Side-chain swaps in a nanobody against a bacterial monooxygenase

Target, an antibiotic biosynthesis monooxygenase from Pseudomonadota: MSDQIEVVAVLQAKPGHEAALEAAAKACIAPTRAENGCISYVLHVDTNKAGKLVFIESWTDKPALDAHMQTAHFKTLAGQLEELVDGGASAVTIDVLKKIA

Starting nanobody: QVQLVESGGGLVQAGASLRLSCAASGSLSEGFILLQGWYRQAPGKQRELVAAINAITRDTNYADSVKGRFTISRDRAKNMVYLQMNSLKPEDTAVYYCNFKYIYREDTENSWGQGTQVTVSS

Modelled complex:
Amino acid sequence: MSDQIEVVAVLQAKPGHEAALEAAAKACIAPTRAENGCISYVLHVDTNKAGKLVFIESWTDKPALDAHMQTAHFKTLAGQLEELVDGGASAVTIDVLKKIA
Amino acid sequence: QVQLVESGGGLVQAGASLRLSCAASGSLSEGFILLQGWYRQAPGKQRELVAAINAITRDTNYADSVKGRFTISRDRAKNMVYLQMNSLKPEDTAVYYCNFKYIYREDTENSWGQGTQVTVSS
């Protein structure tokens, strides 16, 4: 078994903040993909729920994910979540997963 | 600044159990939480780490002195952290503090509670 982990992060925009949340999330993509240990980092929109964004990510290990959360680009996005996400920063869900099949 | 509030302390006999709880109050509880932990300070001693949990990876870390007896857990929906303390010893007597490390407005912040007294008599 490798140390590789998968991450699913879900963000629901406050009503009227859909475009702003999408722009903030998109701004995080290029610098995240440049990080050591980022295997993939892809933003999705839910086709049935307006303003629901999903990051699907792969990282070489948990330390790489921890380092990501110390970057300026991550902190910039995280600092906007209170204003942009329905329920605030605490409403963002993050699942850290291990591939088993 | 966010006020963290500990509860569940008290006076118990050696061998008993206690469960500590920590909740964040106010708007800073809406920060992006990175790490949650319990520290303790006995009279005349330095504050020491007891247990910590990474809010993202859920990895836990325990002081050797409590390993196998104490368990840290969290309720993600409520941003609560708990410390289950089993097989308590007089040496566990201390003020227990919770700590949240989080991102708020692009800064990494640490918040500490005022503490809850745990006293274990022989």

The site spans the target's helical residues from Lys62 to Glu82 and the stretch from Gly87 to Val96, which runs into a strand. All structures and changes in binding here are computed, not measured. Numbering is sequential along each chain and follows no antibody scheme. Each variant is built on the best design so far and compared with it. Swapped residues belong to the nanobody, and the residues they touch belong to the target.

Problem. Glu30 in CDR1 sits near the like-charged Glu82, and Arg58 in CDR2 grazes Ile94. How would you describe the impact of Glu30→Ala with Arg58→Tyr?

Solution. Positive, the prediction says, and both swaps are kept. Neither new residue makes steady contact, but the nanobody's Ser29 gains a hydrogen bond to Glu82. Relief of charge repulsion is a plausible reason, though neither swap is tested alone.

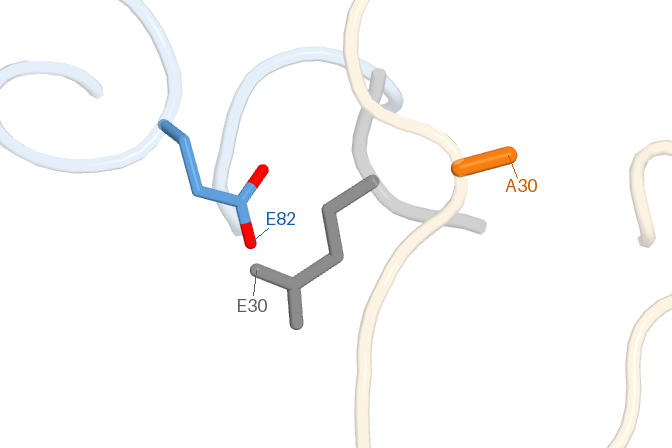
Glu30→Ala beside Glu82, with the old side chain gray, the new one orange and target residues blue. These views use one predicted model apiece and draw its polar contacts as dashes; the text follows the consensus of the predictions, so the two can differ.

Problem. Leu28 in CDR1 and Asn110 in CDR3 have no steady target contact. Are Leu28→Ile and Asn110→Glu a help, a hindrance or neither?

Solution. Neither, in the model, so they are set aside. The new side chains also stay clear of the target.

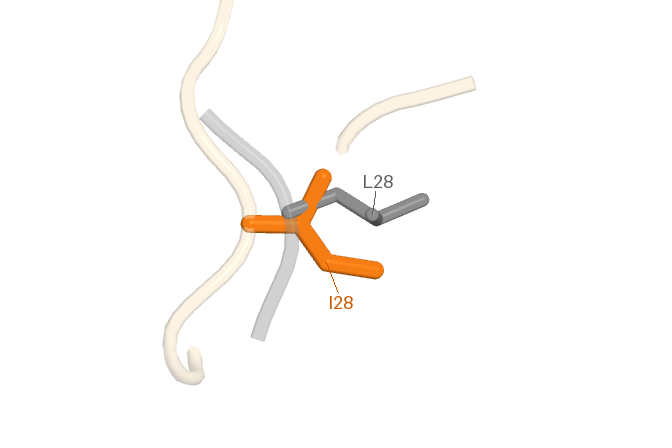
Leu28→Ile, with no target residue near enough to draw.

Problem. Asn54 in CDR2 hydrogen-bonds to Asp66, Glu106 in CDR3 rests on Lys75 and Thr76, and Asn110 touches nothing steadily. Rank Asn54→Lys, Glu106→Ala and Asn110→Glu together against the best design so far.

Solution. The variant is predicted to bind more strongly, and all three swaps carry forward. Lys54 packs against Asp66 and forms a salt bridge, while Ala106 only brushes the helix and Glu110 remains free. The new charge pair is the likeliest contributor, but it is not isolated.

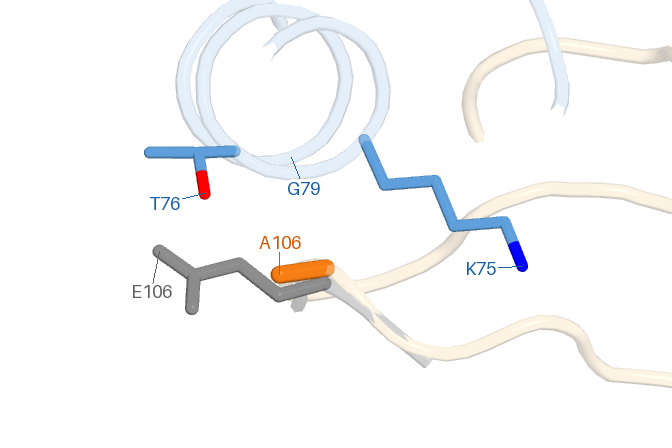
Glu106→Ala with the target's Lys75, Thr76 and Gly79.

Problem. Phe32 in CDR1 lies against Phe74, Ala78, Leu81 and Ile94. Arg105 in CDR3 grazes Gly79, and Leu28 is free. Would Leu28→Ile, Phe32→Trp and Arg105→Lys loosen the grip?

Solution. No, the predicted grip is about the same, and nothing is kept. Trp32 retains the hydrophobic contacts and reaches Val92, but the nanobody's framework Arg76 loses a salt bridge to the target's Asp95. Gain and loss may cancel.

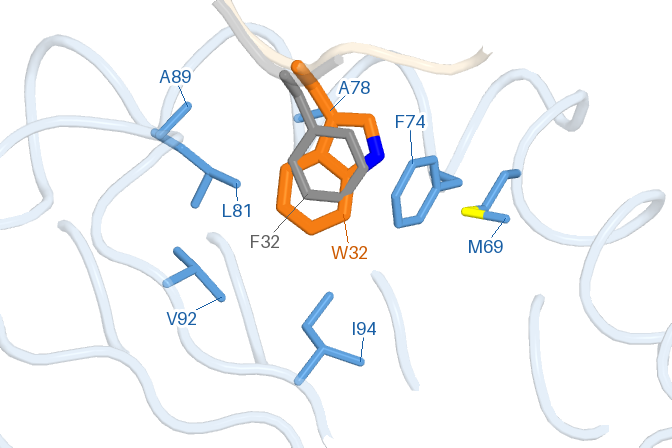
Phe32→Trp among the target's Phe74, Ala78, Leu81, Val92 and Ile94.

Problem. Phe32 covers that hydrophobic patch, Lys54 pairs with Asp66, and Ile56 in CDR2 packs against Met69 and Ile94. Characterise the effect of Phe32→Met, Lys54→His and Ile56→Leu.

Solution. Very unfavourable in the model, so the variant is dropped. Met32 misses Leu81, and His54 rests on Met69 with no salt bridge. Leu56 keeps its partners, but the nanobody's Leu34 leaves Met69. Poorer packing and the lost charge pair probably both matter.

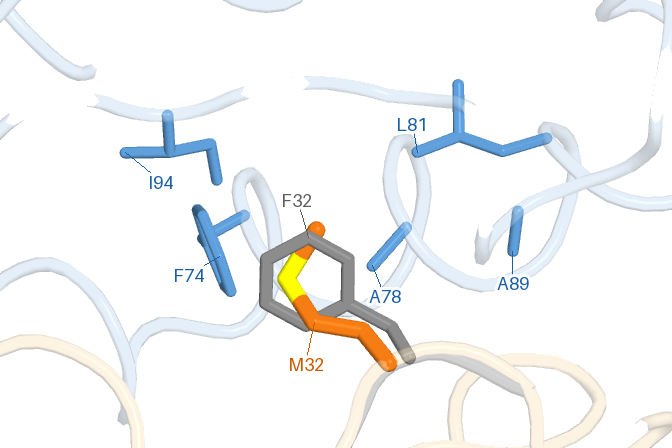
Phe32→Met with the target's Phe74, Ala78, Leu81 and Ile94.

Problem. Leu34 in CDR1 and Ile56 both touch Met69, and Arg105 grazes Gly79. Are Leu34→Lys, Ile56→Leu and Arg105→Lys predicted to strengthen or weaken binding?

Solution. To weaken it greatly, and they are discarded. Lys34 hydrogen-bonds to Gln70 but sits near the like-charged Lys75, and the nanobody's Thr108 loses its bond to that lysine. Although Leu56 adds Val96, trading a hydrophobic contact for repulsion seems costly.

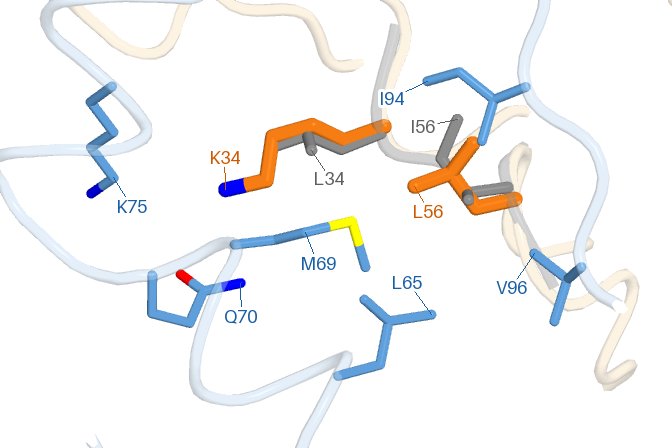
Ile56→Leu and Leu34→Lys with the target's Met69, Gln70, Lys75, Ile94 and Val96.

Problem. Leu34 touches Met69, Thr57 in CDR2 leans on Lys62, and Ala106 brushes Lys75, Thr76 and Gly79. What is the impact of Leu34→Phe, Thr57→Asp and Ala106→Leu?

Solution. Strongly negative, by prediction, and none is kept. Asp57 forms a salt bridge with Lys62 and Leu106 packs on Thr76, yet Phe34 finds no steady partner. The ring may fit poorly where leucine meets Met69.

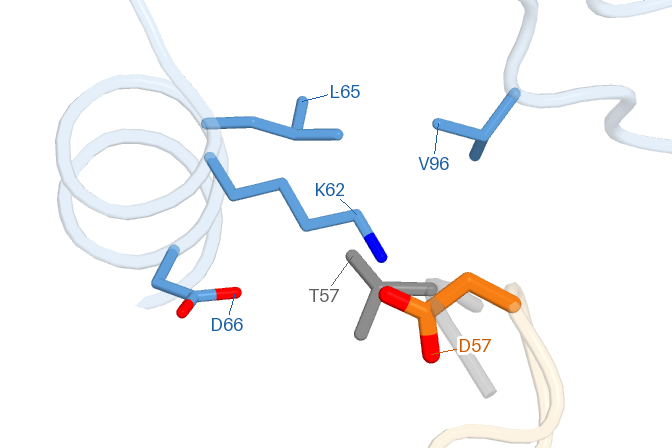
Thr57→Asp with the target's Lys62, Leu65, Asp66 and Val96.

Problem. Phe32 sits on the hydrophobic patch, Thr57 on Lys62, and Ile103 in CDR3 on Phe74, Lys75 and Ala78. What is your verdict on Phe32→Tyr, Thr57→Met and Ile103→Tyr?

Solution. A large predicted hindrance, so they are rejected. The model cannot place this variant reliably, leaving no contacts to interpret. Two tyrosines may bring too much bulk and polarity to the surface around Phe74.

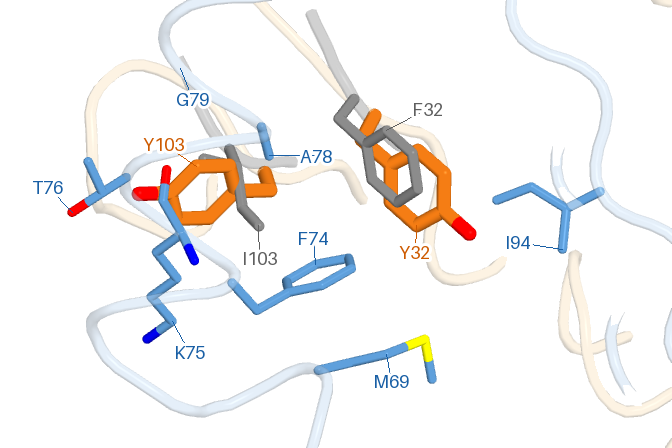
Phe32→Tyr and Ile103→Tyr around the target's Phe74, Lys75, Ala78 and Ile94.

Problem. Phe32 covers the patch and Lys54 pairs with Asp66. Asp59 in CDR2 forms a salt bridge with Lys62 while lying near the like-charged Asp66. Rank Phe32→Leu, Lys54→Tyr and Asp59→Trp together against the best design so far.

Solution. The best design so far is predicted to bind far more strongly, and it stays. The variant's pose is uncertain. Removing both CDR2 charges while shrinking residue 32 could explain the drop.

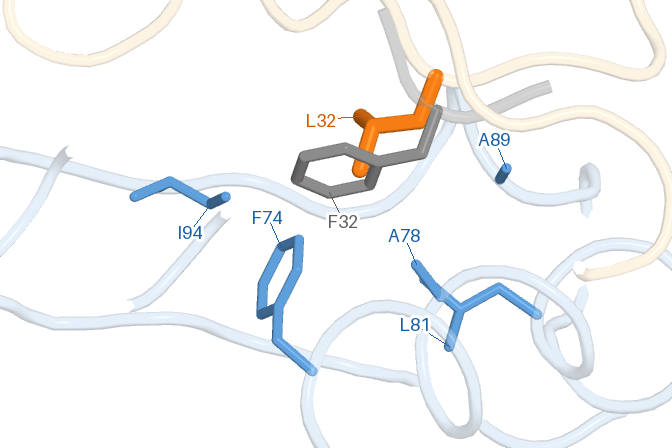
Phe32→Leu with the target's Phe74, Ala78, Leu81 and Ile94.

Problem. Phe32 and Ile56 share Ile94, and Asp59 pairs with Lys62. Would Phe32→Val, Ile56→Leu and Asp59→Trp loosen the grip?

Solution. Yes, the modelled grip loosens sharply, and the variant is dropped. Val32 reaches only Ala78, while Leu56 keeps its partners. Trp59 spreads over Ile5, Lys62, Leu65, Asp66 and Val96, which apparently cannot repay an uncovered patch and a lost salt bridge.

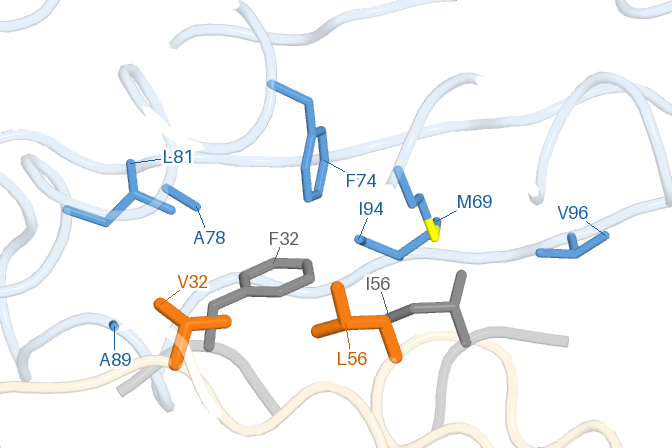
Phe32→Val and Ile56→Leu with the target's Met69, Phe74, Ala78, Leu81 and Ile94.

Problem. Phe32 and Ile103 both touch Phe74 and Ala78, and Thr57 touches Lys62. Characterise the effect of Phe32→Ile, Thr57→Met and Ile103→Leu.

Solution. Predicted binding suffers badly, and nothing is kept. Ile32 merely skims Ala78 and Leu81, and Leu103 loses Ala78. Met57 adds Leu65 and Asp66, but the thinner packing around Ala78 probably counts for more.

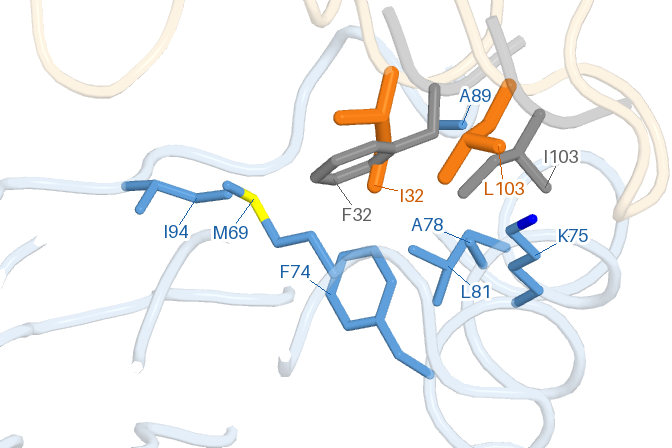
Ile103→Leu and Phe32→Ile around the target's Phe74, Lys75, Ala78 and Leu81.

Problem. Gly31 in CDR1 grazes Ala89 and Ser90, Asp59 pairs with Lys62, and Thr108 in CDR3 hydrogen-bonds to Lys75. Do Gly31→Leu, Asp59→Asn and Thr108→Lys strengthen or weaken predicted binding?

Solution. They weaken it and are set aside. Leu31 still only grazes, though the nanobody's Ser29 gains a backbone hydrogen bond to Ala89. Asn59 loses the salt bridge, and Lys108 bonds to Gln70 instead. Giving up these links to the target's lysines is a likely cost.

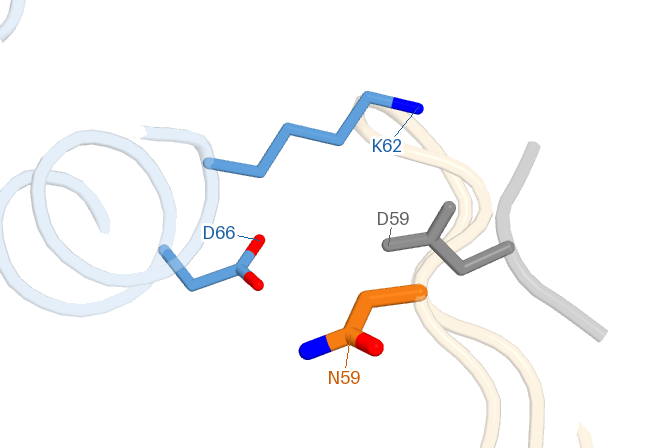
Asp59→Asn with the target's Lys62 and Asp66.

Problem. Gly31 skims Ala89 and Ser90, Phe32 covers the patch, and Leu34 touches Met69. How would you describe the impact of Gly31→Asp, Phe32→Leu and Leu34→Ile?

Solution. Strongly negative, the model suggests, so they go no further. No dependable pose emerges to explain it. A smaller residue 32 with a charge beside it may suit this hydrophobic surface poorly.

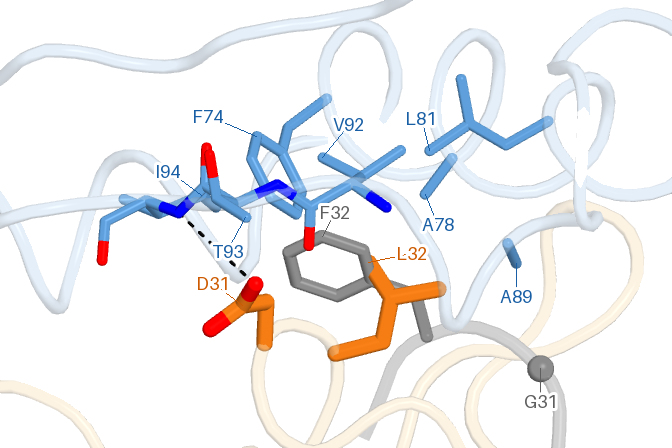
Phe32→Leu and Gly31→Asp near the target's Phe74, Leu81, Ala89, Val92 and Ile94.

Problem. Ile56 packs against Met69 and Ile94, Asp59 pairs with Lys62, and Ile103 lies on Phe74, Lys75 and Ala78. Are Ile56→Asp, Asp59→Leu and Ile103→Pro a help, a hindrance or neither?

Solution. A major hindrance in the prediction, and they are discarded. The pose is unreliable, but chemistry offers candidates: Asp56 puts a charge on a hydrophobic contact, Leu59 cannot form a salt bridge, and proline may distort CDR3.

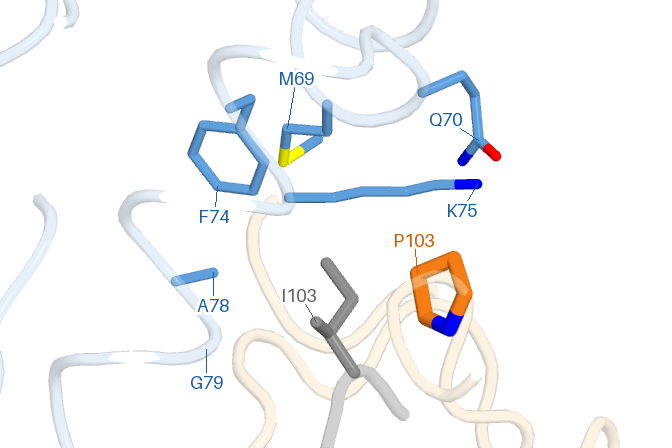
Ile103→Pro, laid onto the earlier design's pose, near the target's Phe74, Lys75 and Ala78.

Problem. Phe32 covers the patch and Arg105 grazes Gly79. Rank Phe32→Trp with Arg105→Lys against the best design so far.

Solution. They look equivalent in the model, so nothing changes. Trp32 again adds Val92 while the nanobody's Arg76 loses Asp95. The result matches the earlier version that included Leu28→Ile, suggesting that swap matters little.

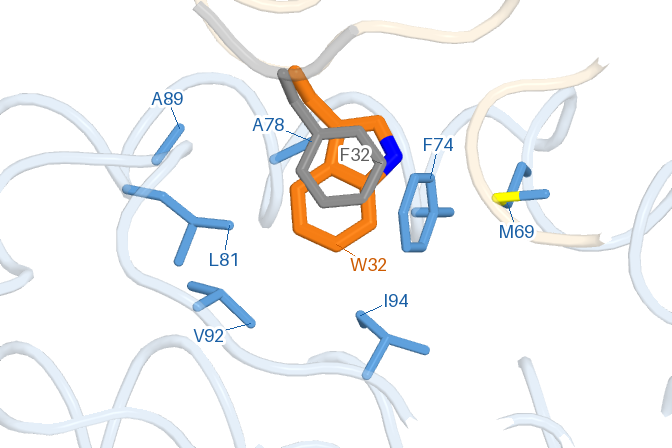
Phe32→Trp with the target's Phe74, Ala78, Leu81, Val92 and Ile94.

Problem. Leu28 is free, Gly31 grazes Ala89 and Ser90, and Phe32 covers the patch. Would Leu28→Ile, Gly31→Val and Phe32→Trp loosen the grip?

Solution. No, the predicted grip tightens, and all three are kept. Trp32 adds Val92, while Ile28 and Val31 touch only lightly. The nanobody's Ser29 trades its Glu82 bond for a backbone bond to Ala89, Ala30 packs against Glu82, and Arg76 exchanges Asp95 for the backbone of Val92. Valine may steady the loop, since Ile28 and Trp32 bring no gain in the earlier variant, though that one also carries Lys105.

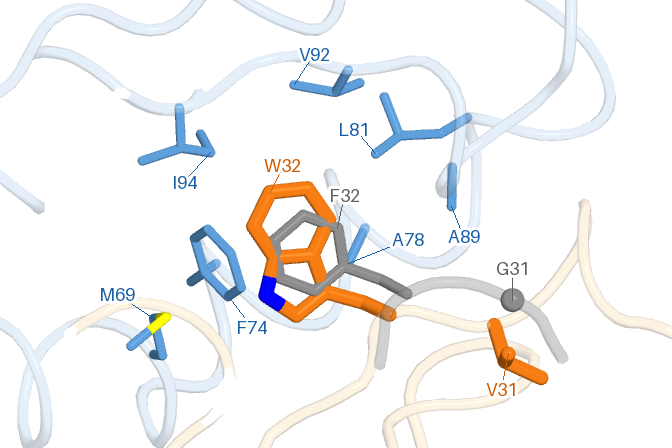
Phe32→Trp and Gly31→Val near the target's Phe74, Leu81, Ala89, Val92 and Ile94.

Problem. Ser29 in CDR1 bonds backbone to backbone with Ala89, Ala30 rests on Glu82, and Arg105 grazes Gly79. Characterise the effect of Ser29→Glu, Ala30→Asn and Arg105→Tyr.

Solution. Very unfavourable by prediction, and none is kept. Glu29 and Asn30 preserve the old contacts, Tyr105 hydrogen-bonds to Glu82, and the nanobody's Leu34 leaves Met69. These contacts hardly explain so large a drop, though added negative charge near Glu82 may contribute.

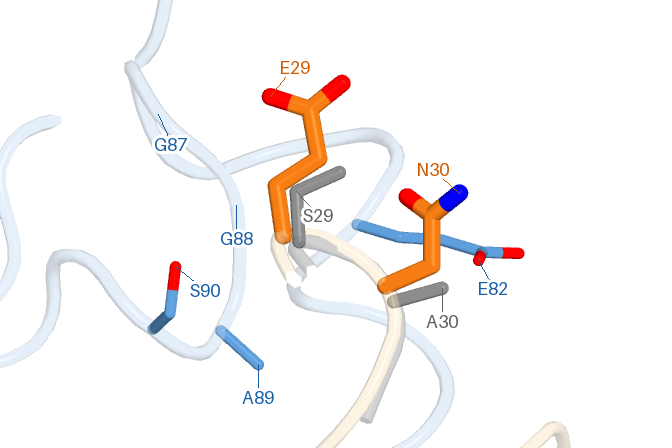
Ser29→Glu and Ala30→Asn near the target's Glu82, Gly88, Ala89 and Ser90.

Problem. Ala30 rests on Glu82, Thr57 leans on Lys62, and Thr108 bonds to Lys75. Are Ala30→Gly, Thr57→Ser and Thr108→Arg predicted to strengthen or weaken binding?

Solution. To weaken it greatly, so they are rejected. With no trustworthy pose, the cause is open. Arg108 could repel Lys75, and the smaller residues could give up packing.

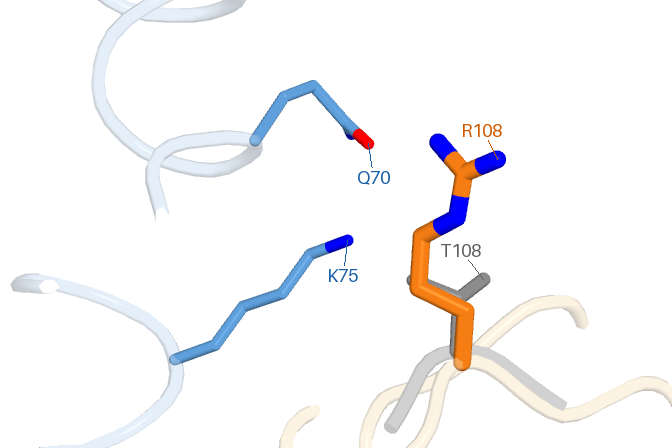
Thr108→Arg, laid onto the earlier design's pose, near the target's Gln70 and Lys75.

The best design overall carries Leu28→Ile, Glu30→Ala, Gly31→Val, Phe32→Trp, Asn54→Lys, Arg58→Tyr, Glu106→Ala and Asn110→Glu. It is predicted to bind far better than the start, with a confidently modelled interface.

Final nanobody: QVQLVESGGGLVQAGASLRLSCAASGSISAVWILLQGWYRQAPGKQRELVAAIKAITYDTNYADSVKGRFTISRDRAKNMVYLQMNSLKPEDTAVYYCNFKYIYRADTEESWGQGTQVTVSS

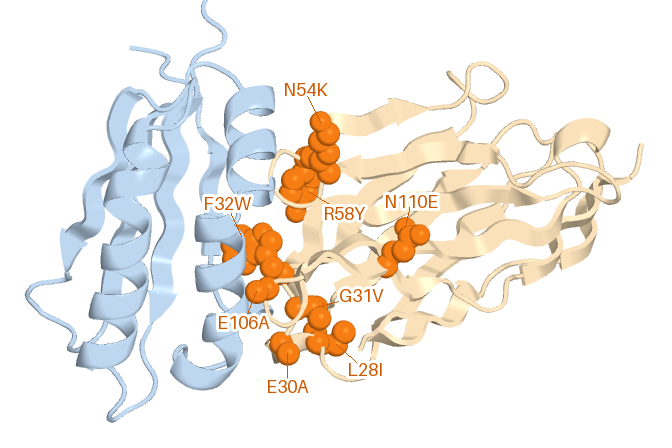
The final complex, with the target pale blue, the nanobody pale orange and side chains that differ from the start as orange spheres.

What does this target want? The predictions favor a large aromatic residue, Trp or Phe, at nanobody position 32, covering the target's Phe74, Ala78, Leu81 and Ile94. Around it they favor hydrophobic support: Leu34 and Ile56 against Met69, and Ile103 against Phe74 and Ala78. At the edges they favor matched polar partners, with Lys54 facing Asp66, Asp59 facing Lys62 and Thr108 facing Lys75, while Thr57 rests on Lys62. In CDR1, a small uncharged residue at 30 and valine at 31 accompany the best result, with Ser29 bonded to the target's backbone, as is the framework's Arg76.

The predictions disfavor smaller side chains or tyrosine at 32, charges at 34 or 56, loss of the CDR2 salt bridges, acidic residues near Glu82 and basic ones near Lys75. Because every variant combines swaps, these preferences are inferred from patterns and are not proven position by position.